This site on the ribonuclease VapC, from an unclassified Candidatus Micrarchaeota archaeon, poses a problem of mixed chemistry. Its helices expose leucine, isoleucine and valine beside acidic and basic residues, so a binder has to cover nonpolar surface while accommodating nearby charges.

Target sequence: MPTANNAVFVDSAFFIALIREKDENHQRAVELMDSSKGCLLFTSDIVFSEVVTFLQRKDGSRKACAVVGLLLKSDIEILYGGFDDFGEAISLMDNYNFLSFCDALSIVLANRNKTRKILSFDGDFDKIKGIERVY

Starting nanobody: QVQLVESGGGLVQPGGSLRLSCAASRSVSDLLYVGWYRQAPGKERESVASHVIGDDPSYADSVKGRFTISRDNAKNTVYLQMNSLKPEDTAVYYCTTLSLAGSSLSWGQGTQVTVSS

Numbering runs sequentially along each chain, without an antibody numbering scheme. All structures and all shifts in binding were computed, and none was checked by experiment. Each candidate was compared with the parent, the best design up to that point.

## Candidate 1: Y33R

Binder Y33, in CDR1, only grazed target E21 and H26. With arginine there, predicted affinity increased. R33 formed a salt bridge with target E21 and a hydrogen bond to H26, so a long, positive side chain probably suited this polar patch. The candidate became the parent.

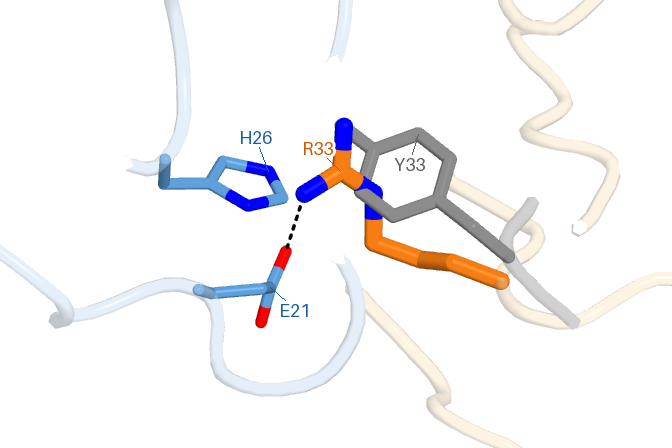
Y33R beside target E21 and H26, with the old side chain gray, the new one orange and target residues blue. Dashes in these pictures mark polar contacts in a single prediction; some don't hold up in repeat predictions, and the text doesn't count them.

## Candidate 2: V52L

In CDR2, binder V52 rested against target E21. Changing it to leucine decreased predicted affinity. L52 lay against target I19 and K63 instead, suggesting that the longer side chain fitted less well beside E21. Valine was kept.

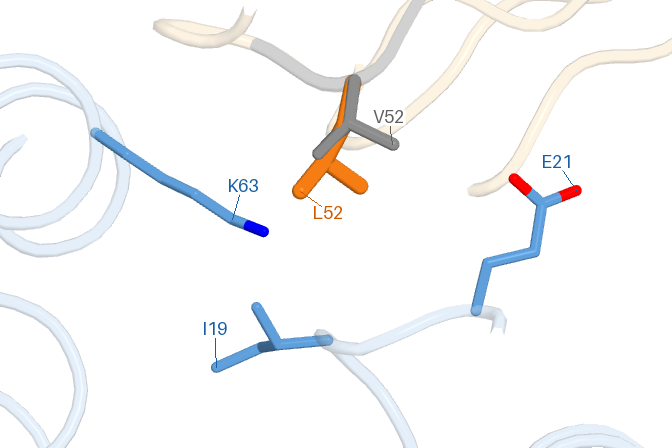
V52L with target I19, E21 and K63.

## Candidate 3: L32P

Proline replaced binder L32, a CDR1 residue lying against target I19 and L70. Predicted affinity decreased sharply, and no reliable binding pose emerged. Proline lacks leucine's reach and restricts the backbone, either of which could have unsettled the loop. The parent stood.

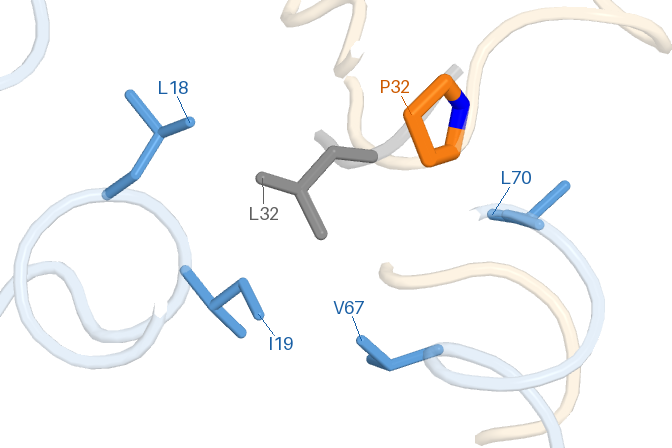
L32P with target L18, I19, V67 and L70.

## Candidate 4: G102E

Binder G102, in CDR3, made only faint contact with target M33 and D34. Glutamate left predicted affinity essentially unchanged. E102 found no lasting partner, so its charge apparently contributed little, and the change was not kept.

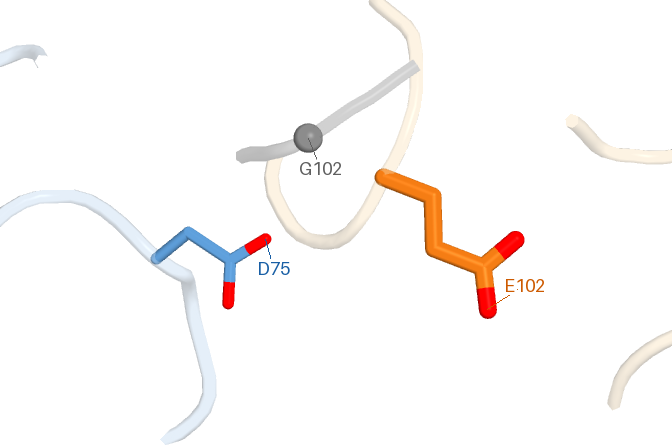
G102E near target D75, with the old binder laid onto the new pose.

## Candidate 5: L32V, R33F, G54L, D55E

In the parent's CDR1, L32 contacted target I19 and L70, while R33 bonded to E21 and H26. In CDR2, the G54 backbone hydrogen-bonded to target R62, and D55 paired with K63.

The combined changes brought a large decrease in predicted affinity and were discarded. The pose shifted: V32 lost target L70, F33 traded the polar bonds for contact with V30, and L54 lay against R62 and K63. E55 kept the salt bridge but approached the like charge of target D59. Lost CDR1 contacts and repulsion were both plausible causes, though neither was isolated.

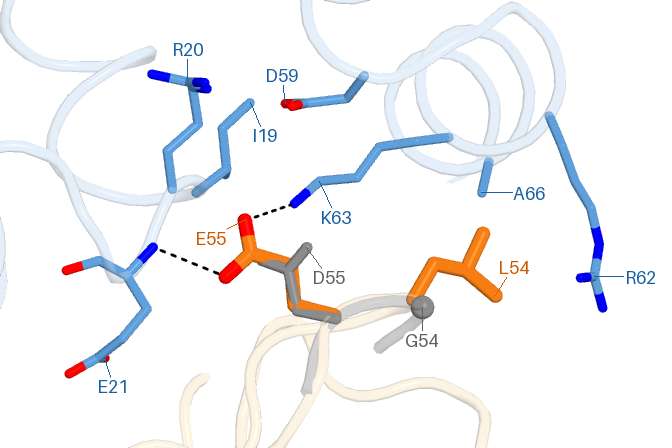
D55E and G54L among target I19, R20, E21, D59, R62, K63 and A66, with the old binder laid onto the new pose.

## Candidate 6: D30S, G54L, S103N, L105M

Binder D30, in CDR1, had a salt bridge with target K73, and G54 a backbone bond to R62. In CDR3, S103 brushed target D34 and K37, and L105 contacted V30.

Predicted affinity stayed about level. In a shifted pose, the salt bridges to target K73 and E21 disappeared, while L54 met R62 and K63 and M105 covered V30 and D34. S30 and N103 made only marginal contact. Gains and losses may have cancelled, and the parent was retained.

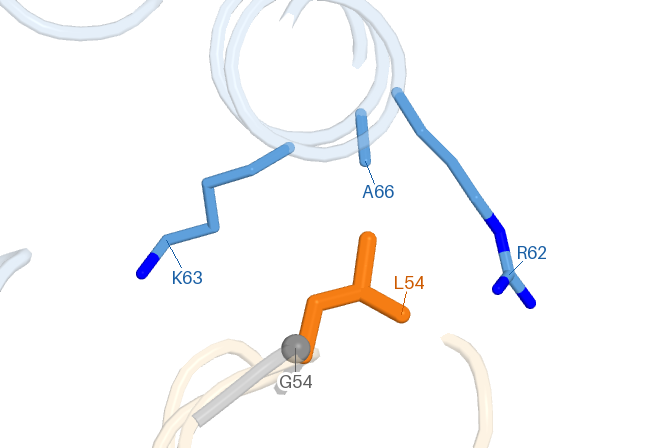
G54L with target R62, K63 and A66, the old binder laid onto the new pose.

## Candidate 7: L100F

Binder L100, in CDR3, sat against target L70 and L71. Phenylalanine made no appreciable difference to predicted affinity. The ring additionally reached target F15, L18, I19, V67 and I76, but binder L32 lost L70 and binder A101 lost I76. The extra bulk may have redistributed packing without improving it. Leucine stayed.

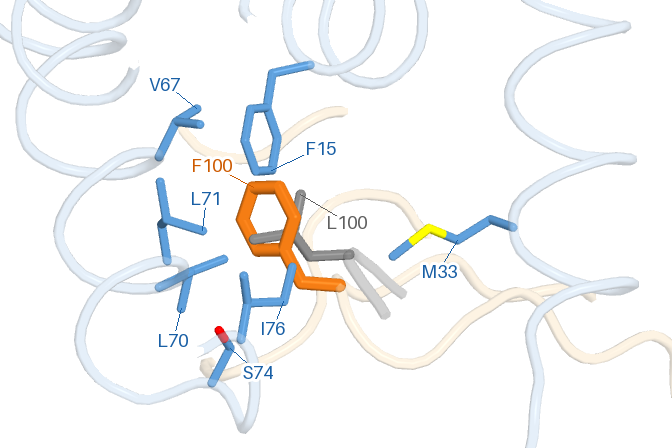
L100F among target F15, M33, V67, L70, L71, S74 and I76.

## Candidate 8: L32Y

Tyrosine took the place of binder L32 against target I19 and L70. A steep decrease in predicted affinity followed. Y32 kept both contacts, added target K63 and V67, and hydrogen-bonded to the I19 backbone, yet binder S50 and V52 lost hold of target E21. The ring may have been too bulky for CDR2 to stay seated. It was not carried forward.

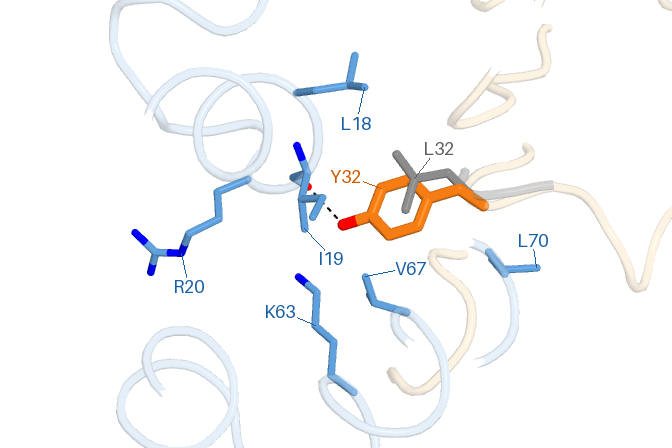
L32Y with target L18, I19, R20, K63, V67 and L70.

## Candidate 9: V28I, G54F, D55F, L105V

Binder V28, in CDR1, had no stable target contact. G54 and D55 bonded to target R62 and K63 respectively, and L105 touched V30.

Predicted affinity increased, making this the parent. The pose shifted, with F54 against target A66 and V67, and F55 against I19, D59, K63 and V67. V105 met target M33 and D34, while I28 remained unengaged. Binder L32 moved to target L18, and framework Y37 gained a hydrogen bond to target Q27. Covering nonpolar helix surface with two rings plausibly outweighed the lost salt bridge, although no single change could be credited.

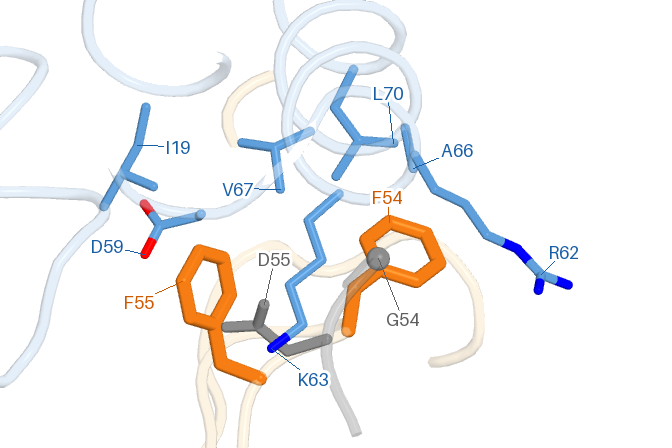
D55F and G54F against target I19, D59, R62, K63, A66, V67 and L70.

## Candidate 10: G102T

Binder G102 now lay just within reach of target D75. Threonine increased predicted affinity and was carried forward. T102 touched D75 just as lightly, so the contacts did not explain the gain. A side chain branched near the backbone may have steadied CDR3.

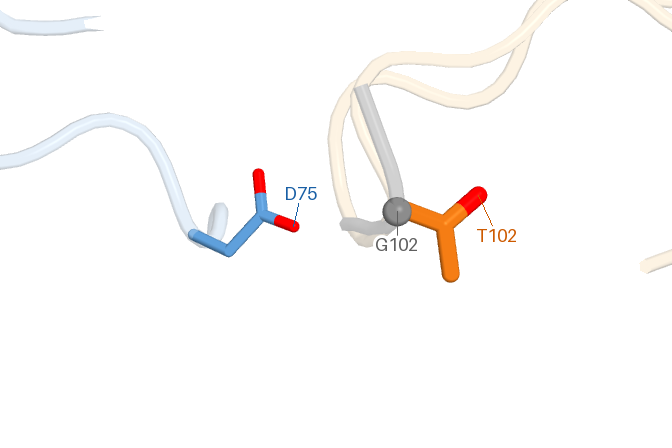
G102T near target D75.

## Candidate 11: L32T, S50R, F55Y, A101T

Binder L32 contacted target L18, S50 in CDR2 hydrogen-bonded to E21, and F55 covered I19, D59 and V67. In CDR3, A101 shared a backbone hydrogen bond with target D75.

Together the changes decreased predicted affinity substantially, so none was kept. R50 formed a salt bridge with target E21, Y55 hydrogen-bonded to D59, and T101 preserved the backbone bond. However, T32 lost target L18, and neither CDR2 ring held V67. The new polar bonds probably could not replace that packing, though the individual effects were unresolved.

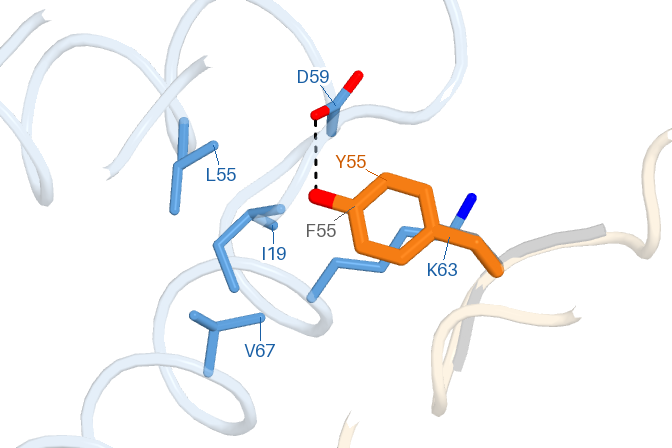
F55Y with target I19, L55, D59, K63 and V67.

## Candidate 12: T102I

Binder T102, which skimmed target D75, was changed to isoleucine. Predicted affinity held roughly steady. I102 made the same faint contact, suggesting that the branching both residues share mattered more than threonine's hydroxyl. T102 remained.

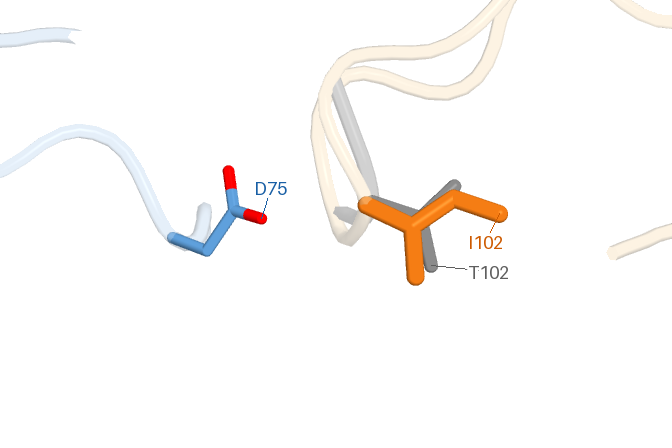
T102I near target D75.

## Candidate 13: I28V, F54G, F55D, S58A

Three of these changes restored starting residues. Binder I28 had no lasting partner, F54 covered target A66 and V67, and F55 covered I19, D59 and V67. S58, also in CDR2, touched target E21.

Predicted affinity decreased markedly, and the parent stood. G54 only brushed target K63, and D55 regained its salt bridge there but sat near the negative E21 and D59. V28 and A58 behaved like the residues they replaced. This pointed to the aromatic pair as important, without separating the two rings.

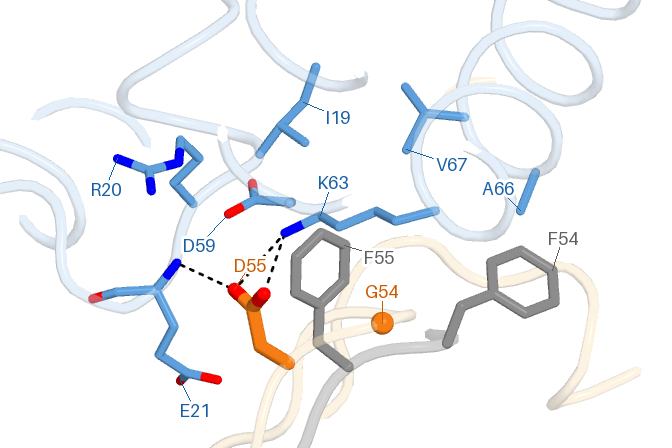
F55D and F54G with target I19, R20, E21, D59, K63, A66 and V67.

## Candidate 14: L32S

Binder L32, resting on target L18, became serine. The decrease in predicted affinity was large, and the complex had no dependable pose. With the proline and tyrosine results, this suggested a need for leucine's particular size and nonpolar shape. Leucine was retained.

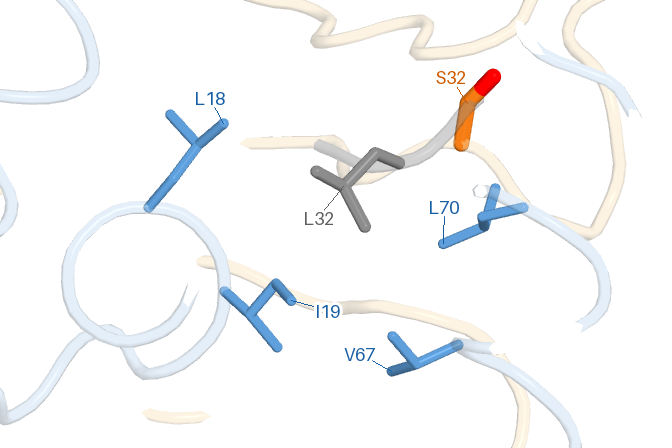
L32S with target L18, I19, V67 and L70.

## Candidate 15: D56T

Binder D56, in CDR2, had only glancing contact with target E21. With threonine, predicted affinity neither increased nor decreased appreciably. T56 was equally peripheral, so charge here seemed to matter little, and the change was not adopted.

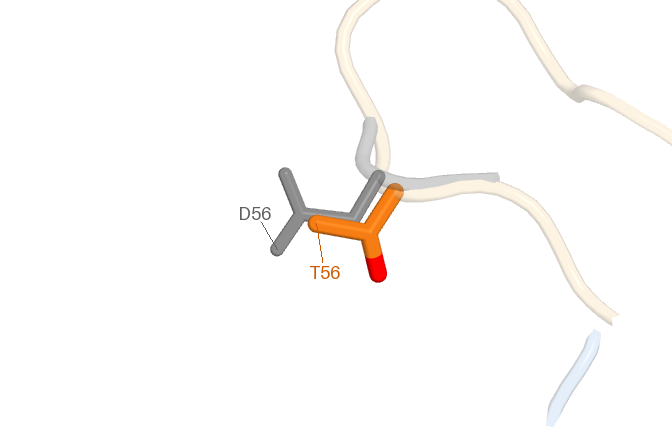
D56T, with no target residue close enough to be drawn.

## The final design

Candidate 10 was the best overall, carrying V28I, Y33R, G54F, D55F, G102T and L105V. Its predicted affinity was far above that of the starting nanobody, and its interface was modelled with confidence.

Final sequence: QVQLVESGGGLVQPGGSLRLSCAASRSISDLLRVGWYRQAPGKERESVASHVIFFDPSYADSVKGRFTISRDNAKNTVYLQMNSLKPEDTAVYYCTTLSLATSSVSWGQGTQVTVSS

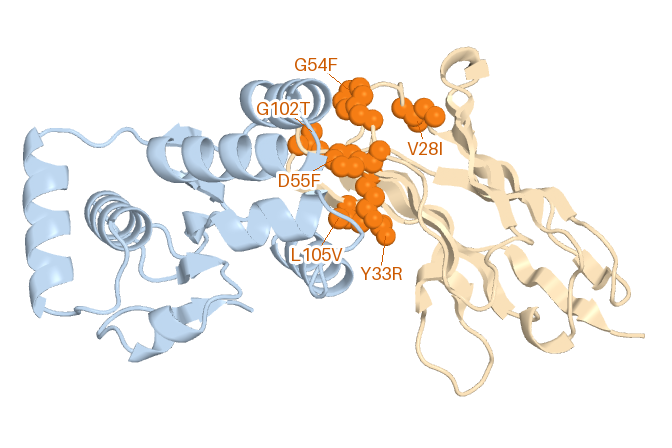
The final complex, with the target pale blue, the binder pale orange and side chains that differ from the start as orange spheres.

The predictions favored a nonpolar core: binder L32 on target L18, L98 on L18, V30 and M33, L100 on L70, and phenylalanines at 54 and 55 over I19, A66 and V67. Around it they favored compact V52 beside target E21, a branched residue at 102, and arginine at 33, which finally contacted target H26 and V30. Hydrogen bonds completed the modelled rim, from binder S50 to target E21, framework Y37 and S47 to Q27, framework W107 to D34, and S103 and the A101 backbone to D75.

The predictions argued most consistently against replacing binder L32, since every candidate that did so fared much worse. They also disfavored leucine at 52 and, less directly, an acidic residue at 55 near target D59. Extra contacts or salt bridges brought no predicted benefit when they disturbed the packing already in place.